An exposed strand edge poses a particular chemical problem: its backbone offers hydrogen bonds, but a partner must also accommodate the side chains around it, here a mixture of aromatic rings and carboxylates. The target is a DUF4843 domain-containing protein from Chitinophagaceae, possibly one domain of it, and the binder is a 66-residue minibinder. All structures and changes in binding described here come from computation, not experiment.

Target sequence: MKKITHIITMLVMILSLSSCFKNYDERYQYTASTIEFENAVSVSKAAGKNYPILPTKQKPSSGVVKYRVNFFGAQPTEDVALSFRVVSGETTAVEGTDYRLPNGTTFTVSKGSSFGYVEVEALNTLTGTPLLVLELTGTDKVKTADLYKTIGISFAP

Starting binder sequence: MEKHGKYTVKKPKDDGKLHRWRGEAKIDGQKWTFPVRARSAEEAVRIIRREFGVSEDILIEIEVMN

Predicted structure:
Amino acid sequence: MKKITHIITMLVMILSLSSCFKNYDERYQYTASTIEFENAVSVSKAAGKNYPILPTKQKPSSGVVKYRVNFFGAQPTEDVALSFRVVSGETTAVEGTDYRLPNGTTFTVSKGSSFGYVEVEALNTLTGTPLLVLELTGTDKVKTADLYKTIGISFAP
Amino acid sequence: MEKHGKYTVKKPKDDGKLHRWRGEAKIDGQKWTFPVRARSAEEAVRIIRREFGVSEDILIEIEVMN
Repeated sequence: MKKITHIITMLVMILSLSSCFKNYDERYQYTASTIEFENAVSVSKAAGKNYPILPTKQKPSSGVVKYRVNFFGAQPTEDVALSFRVVSGETTAVEGTDYRLPNGTTFTVSKGSSFGYVEVEALNTLTGTPLLVLELTGTDKVKTADLYKTIGISFAP
Repeated sequence: MEKHGKYTVKKPKDDGKLHRWRGEAKIDGQKWTFPVRARSAEEAVRIIRREFGVSEDILIEIEVMN
């Protein structure tokens, strides 16, 4: 069922081109869905890092903050369950102290949508500016954009 | 129509620098979005049509993301 849909979509796209000069086999590779953090595109990378540290610090009053994930490809026809990880080597924030993940390390791109949302709840940071680094993980069908798969979130009292 | 295919620019940036762009098109009743790195909206659209096989007859909405 899914294979038939992909083949029909690719055949329609190929037949709509008036040129035979394109690399049709390579274009099948480019129809895979991809995900990225919107903030990793819109905010410049931090010095010495390959990801941004977002300038707004999260405080106890921030509550649950949603970080948008852009989903490229065909809008899904059913909900797509996706995931991320905490990058332990870059993270100084402590789960249960500085932050909580209301939905664990999962999020969803709803059917008919091009977006998903990673949720992070700011808790009671008492001192400093601890950092939480999140990285999107891929699946066989949903790849990550290497340049835009990671964000850093700072907390403050 | 600008050269070689119809498109609209939802969010422009004309500084000649490499940016990330998001393209959107409806193909057989299904909405598709495409990422591309390009130096202009026109280049972004050309790359989308070439790399994802989007016919010149299909309207692409294009916007810069950064």

Initially, the binder's third strand runs along target residues Phe71 to Gln75, with binder Lys31 and Thr33 hydrogen bonding to their backbone. Arg20, on the binder's second strand, reaches target Glu36, while the binder's helix rests against target Tyr30. Each variant is built on, and compared with, the working design, the best one so far. Mutations always refer to the binder.

The first variant changes lysine 31 to histidine and arginine 49 to isoleucine, and predicted binding is much weaker. His31 keeps the backbone hydrogen bond and packing with target Gln75, and helix position 49 has no steady target contact with either residue. The pose shifts, but these contacts do not explain the loss.

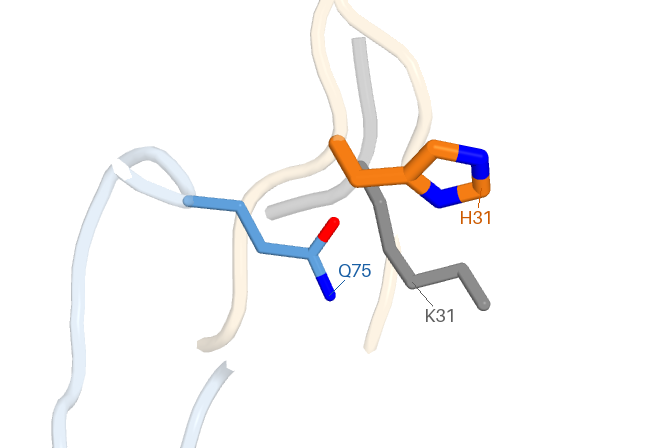
Lysine 31 to histidine beside target Gln75, with the old side chain gray, the new one orange and target residues blue. Throughout, dashed lines are the polar contacts of just the one model drawn; the discussion ignores those that don't recur across predictions.

Mutating lysine 31 to serine alone weakens predicted binding. The contacts with target Gln75 persist in a shifted pose. Serine may simply offer less nonpolar surface than the methylenes of lysine.

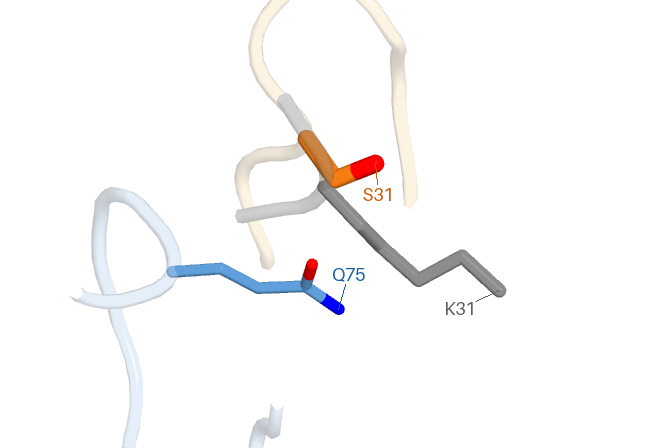
Lysine 31 to serine, with target Gln75.

With arginine 22 to histidine and lysine 31 to arginine, predicted binding is far weaker. Arg22, on the second strand, had packed against target Phe72 and Phe115, which the shorter histidine may not reach. No reliable binding geometry emerges, and either mutation could be responsible.

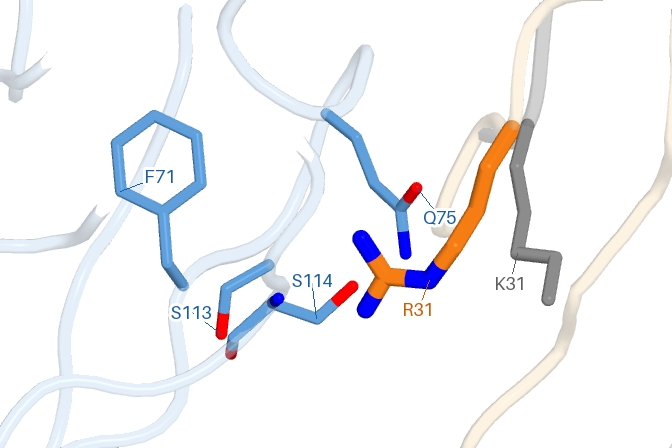
Lysine 31 to arginine, overlaid on the earlier pose, with target Phe71, Gln75, Ser113 and Ser114.

Proline 35 to tyrosine, combined with glutamate 51 to phenylalanine, gives much weaker predicted binding. Third-strand Pro35 had rested on target Phe72, and Glu51, in the helix, on target Tyr30. The new rings could in principle stack on these, but the binder's placement becomes uncertain, perhaps through crowding.

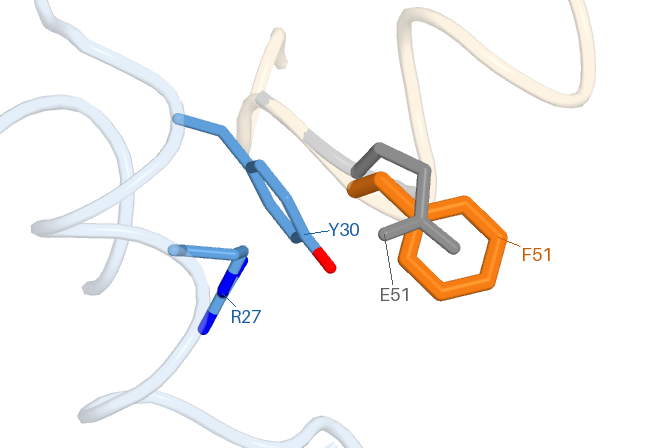
Glutamate 51 to phenylalanine, overlaid on the earlier pose, with target Arg27 and Tyr30.

Changing arginine 20 to alanine and arginine 49 to glutamate weakens predicted binding sharply. Arg20 had formed a salt bridge with target Glu36 while lying against Val41 and Tyr148. Alanine has neither the charge nor the reach for this, a plausible reason that no dependable pose remains, although the charge reversal at 49 may contribute.

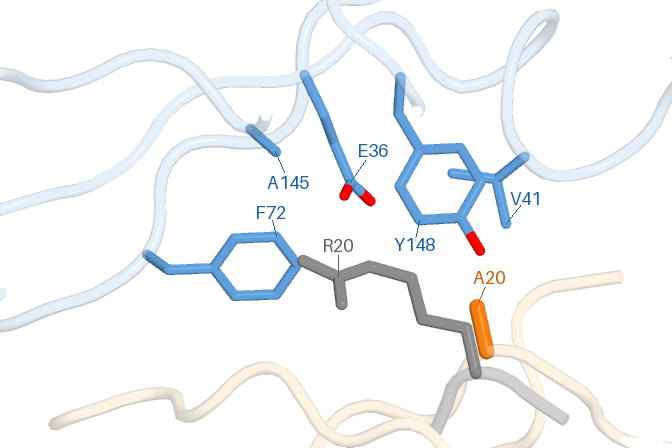
Arginine 20 to alanine, with target Glu36, Val41, Phe72, Ala145 and Tyr148.

For arginine 20 to aspartate with aspartate 28 to tyrosine, predicted binding is again far weaker. Binder loop residue Asp28 had no steady target contact. The new pose is unreliable, but in the old one Asp20 would present a negative charge toward target Glu36.

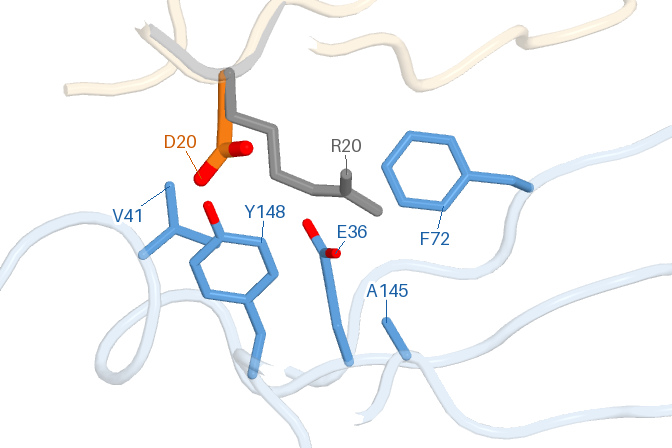
Arginine 20 to aspartate, overlaid on the earlier pose, with target Glu36, Val41 and Tyr148.

Threonine 33 to asparagine and glutamate 51 to arginine together make predicted binding weaker. Asn33 keeps the backbone pairing with target Gly73 but trades threonine's hydrogen bond to the Phe71 backbone for one to Ser114 and packing on Phe72. Arg51 loses touch with target Tyr30, and the pose shifts. Asparagine's lower strand propensity may also matter.

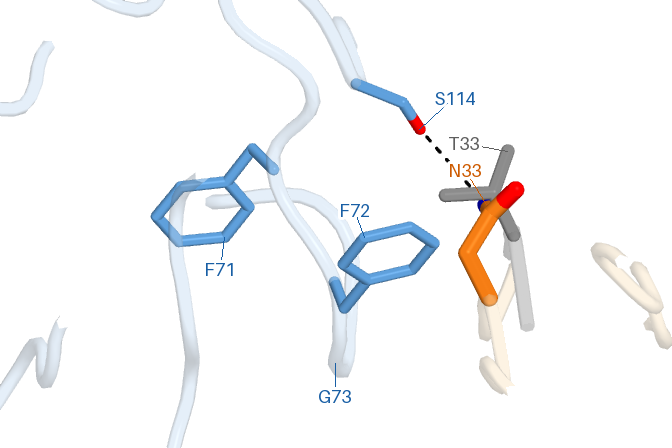
Threonine 33 to asparagine, with target Phe71, Phe72, Gly73 and Ser114.

When arginine 20 to valine accompanies lysine 31 to serine, predicted binding is much weaker. Serine alone cost less and still gave a defined pose, which this variant lacks. The additional damage probably reflects valine's inability to pair with target Glu36.

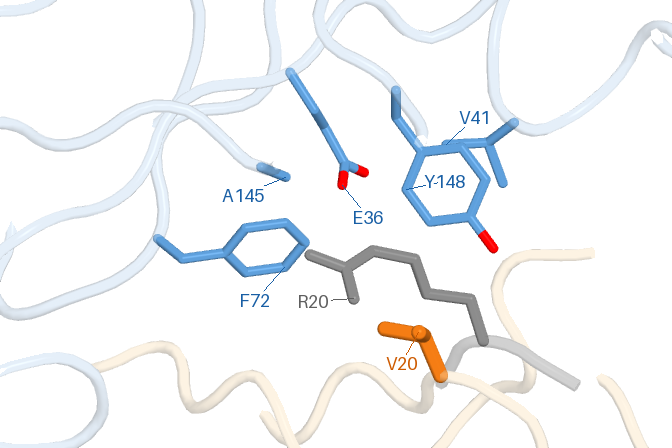
Arginine 20 to valine, with target Glu36, Val41, Phe72, Ala145 and Tyr148.

Proline 35 to isoleucine plus phenylalanine 52 to leucine leaves predicted binding far weaker. The original residues packed on target Phe72 and Tyr30, respectively, and the variant has no trustworthy pose. A branched side chain at 35, loss of the helix's aromatic ring, or both could be the cause.

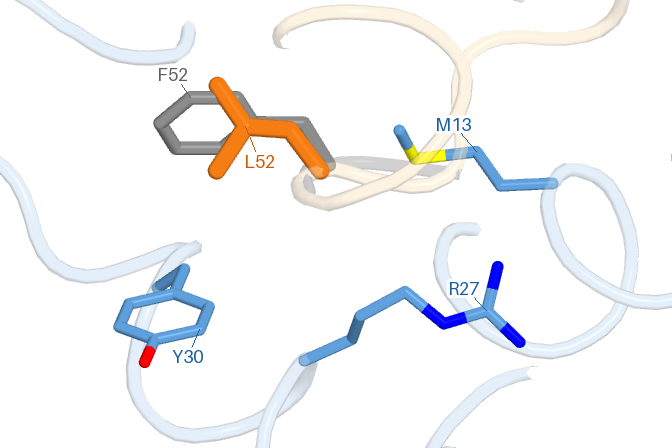
Phenylalanine 52 to leucine, overlaid on the earlier pose, with target Met13, Arg27 and Tyr30.

Mutating arginine 37 to proline strengthens predicted binding. This third-strand position gives up its hydrogen bond to target Tyr148 and gains no steady contact, so local contacts do not explain the improvement. The pose shifts, and removing the long cationic side chain may let the binder settle better. Pro37 enters the working design.

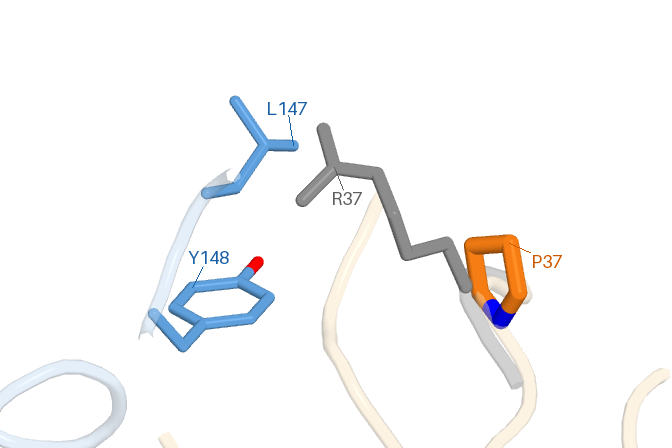
Arginine 37 to proline, with target Leu147 and Tyr148.

With arginine 22 to asparagine and phenylalanine 52 to tyrosine, predicted binding becomes much weaker. In the working design's pose, Arg22 forms a salt bridge with target Glu38 and a hydrogen bond to Asn70, despite the nearby positive charge of Arg68. Asn22 retains only the packing on Phe72. Tyr52 merely grazes target Arg27 and Tyr30, and binder Thr33 switches a hydrogen bond from the Phe71 backbone to that of Gly73. Both mutations erode contacts, so their shares are unclear.

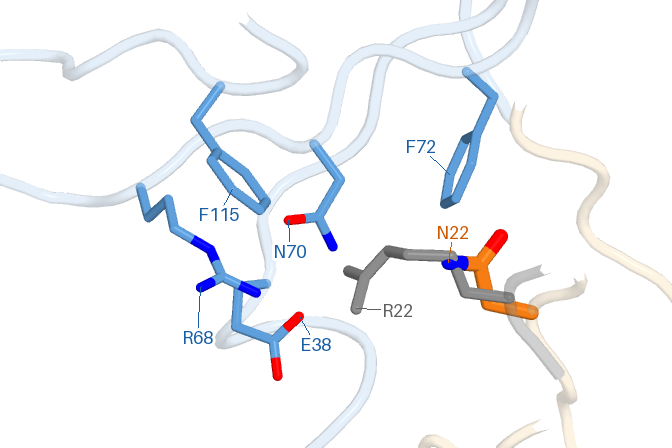
Arginine 22 to asparagine, with target Glu38, Arg68, Asn70, Phe72 and Phe115.

Proline 35 to alanine and glutamate 51 to lysine yield stronger predicted binding. Ala35 still packs on target Phe72 but no longer on Tyr30, and binder Arg22 leaves Phe72. Position 51 exchanges a glancing contact with target Arg27 for one with Tyr28. Contacts alone do not explain the gain, though alanine may suit the strand better than proline while staying small. Both mutations are carried forward.

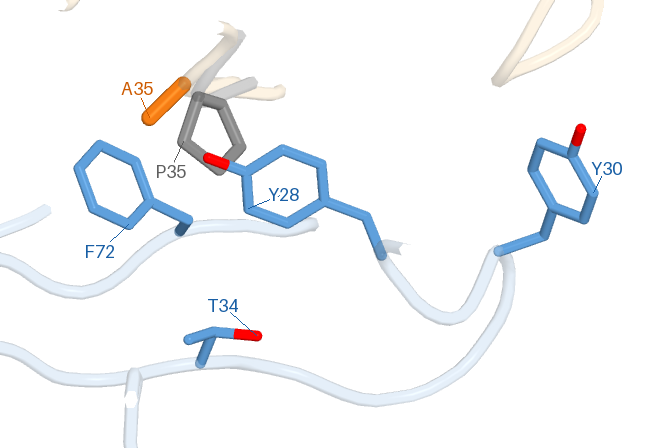
Proline 35 to alanine, with target Tyr28, Tyr30, Thr34 and Phe72.

Changing proline 12 to serine and lysine 51 to glutamate leaves predicted binding about the same. Loop position 12 has no steady target contact, and Glu51 only brushes target Tyr30 in a shifted pose. This hints that Ala35 mattered more than Lys51 in the preceding gain. The working design is unchanged.

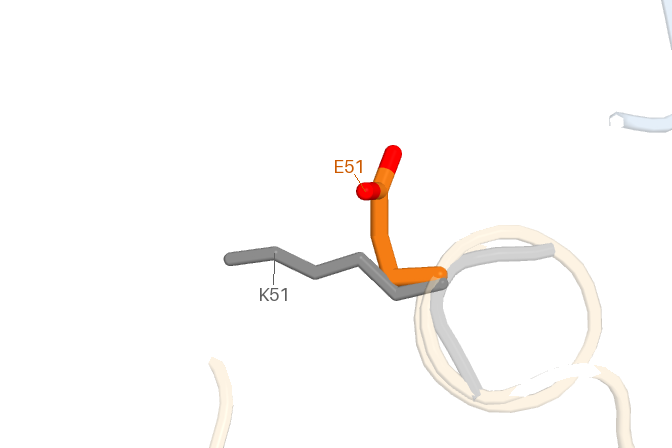
Lysine 51 to glutamate, with the old binder overlaid on the new pose and no target residue close enough to draw.

Lysine 31 to proline makes little difference to predicted binding and is not adopted. Packing and backbone bonding with target Gln75 survive, and binder Arg20 adds packing on Glu36. Since proline lacks an amide hydrogen, the bond presumably uses its carbonyl, and its ring may supply nonpolar surface that serine could not.

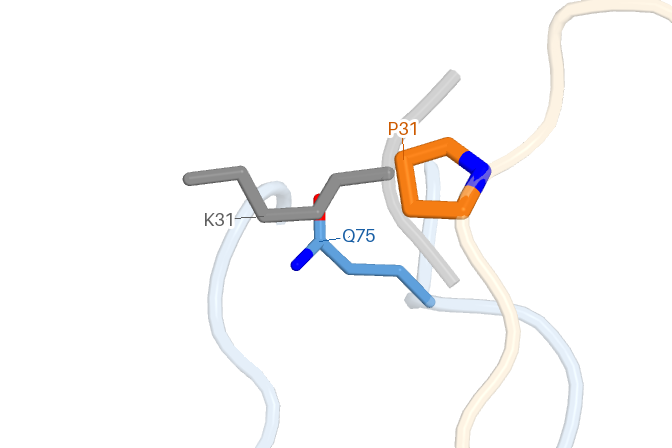
Lysine 31 to proline, with target Gln75.

Mutating alanine 35 to valine makes predicted binding far weaker. Ala35 had sat against target Phe72, and with just two more methyl groups the complex has no well-defined pose. The space appears too tight for branching, consistent with the earlier isoleucine and tyrosine variants.

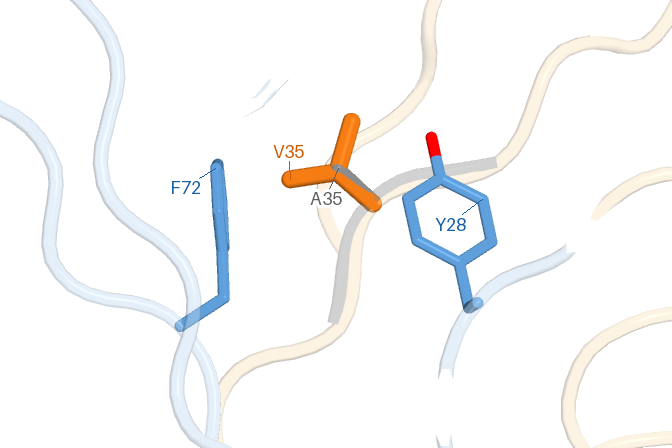
Alanine 35 to valine, overlaid on the earlier pose, with target Tyr28 and Phe72.

With aspartate 14 to lysine and proline 37 to aspartate, predicted binding is stronger. Asp37 hydrogen bonds to and packs against target Tyr148, where proline made no steady contact; a carboxylate is a good acceptor for a tyrosine hydroxyl. The pose shifts and binder Met65 leaves target Phe72. Loop position 14 has no steady contact either way, but its charge reversal may still contribute. Both mutations join the working design.

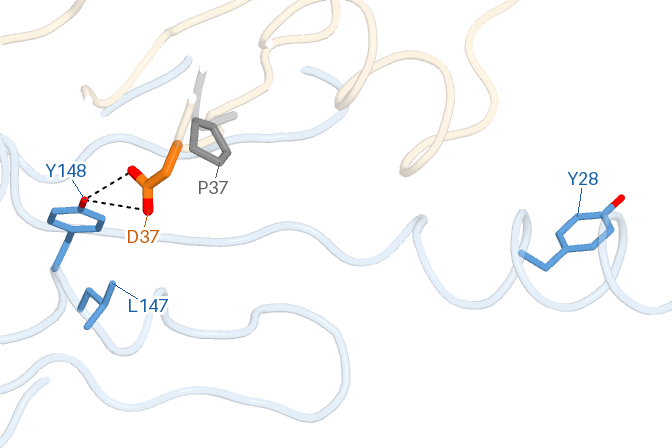
Proline 37 to aspartate, with target Tyr28, Leu147 and Tyr148.

Arginine 20 to phenylalanine with lysine 31 to proline greatly weakens predicted binding, and no credible pose is found. Pro31 was tolerated earlier, so suspicion falls on Phe20, which might cover target Val41 and Tyr148 but cannot replace the salt bridge to Glu36.

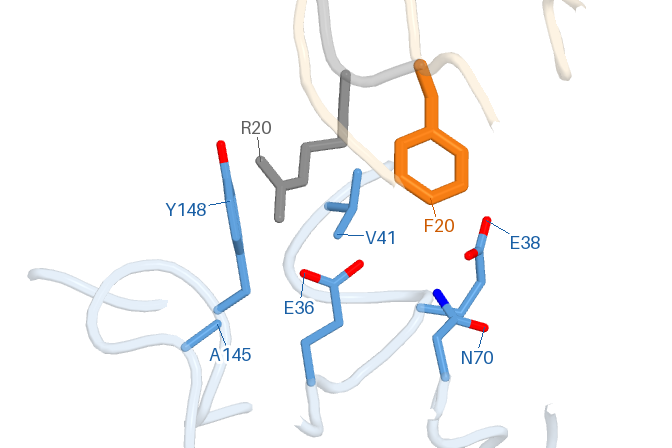
Arginine 20 to phenylalanine, with target Glu36, Glu38, Val41 and Tyr148.

After aspartate 37 to glutamate and lysine 51 to glutamate, predicted binding is essentially unchanged. Glu37 keeps the hydrogen bond to target Tyr148 without the packing, and position 51 loses its faint contact with Tyr30. Binder Arg20 gains packing on Glu36 and Arg22 a hydrogen bond to Asn70, possibly compensating. Neither mutation is kept.

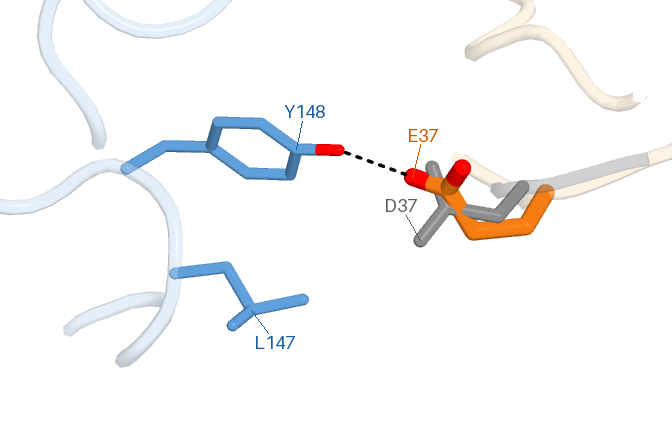
Aspartate 37 to glutamate, with target Leu147 and Tyr148.

The best design overall carries aspartate 14 to lysine, proline 35 to alanine, arginine 37 to aspartate and glutamate 51 to lysine. Its modelled interface is confident, and its predicted binding is much stronger than that of the starting design.

Final binder sequence: MEKHGKYTVKKPKKDGKLHRWRGEAKIDGQKWTFAVDARSAEEAVRIIRRKFGVSEDILIEIEVMN

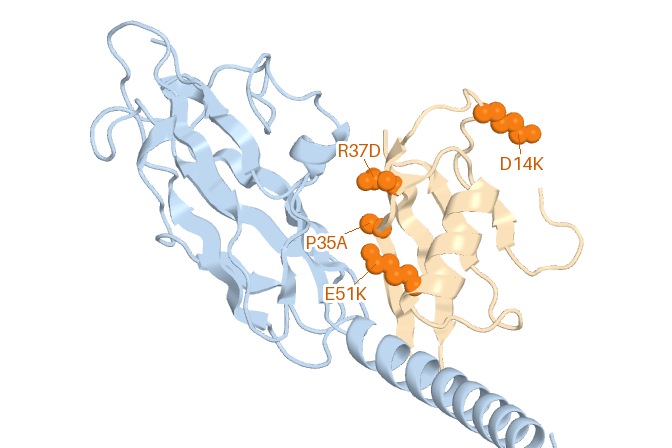
The final complex, with the target pale blue, the binder pale orange and side chains that differ from the start as orange spheres.

For this target, the predictions favor a binder strand, residues 30 to 33, running along target Phe71 to Gln75, with threonine at 33 and lysine or proline rather than serine at 31. They favor arginine at binder position 20, bridging to target Glu36 while covering Val41 and Tyr148; every replacement fared much worse, although each came with a second mutation. Position 35 should stay small against target Phe72, preferably alanine, avoiding branched or bulky side chains. A carboxylate at 37 suits target Tyr148, whereas arginine is disfavored there. Binder Phe52 on target Tyr30 and binder Arg22 are worth retaining, though neither was tested alone and Arg22 has no steady contact in the final pose. Binder Met65 and Asn66, never varied, complete the interface at target Val41, while peripheral position 51 appears to accept either charge.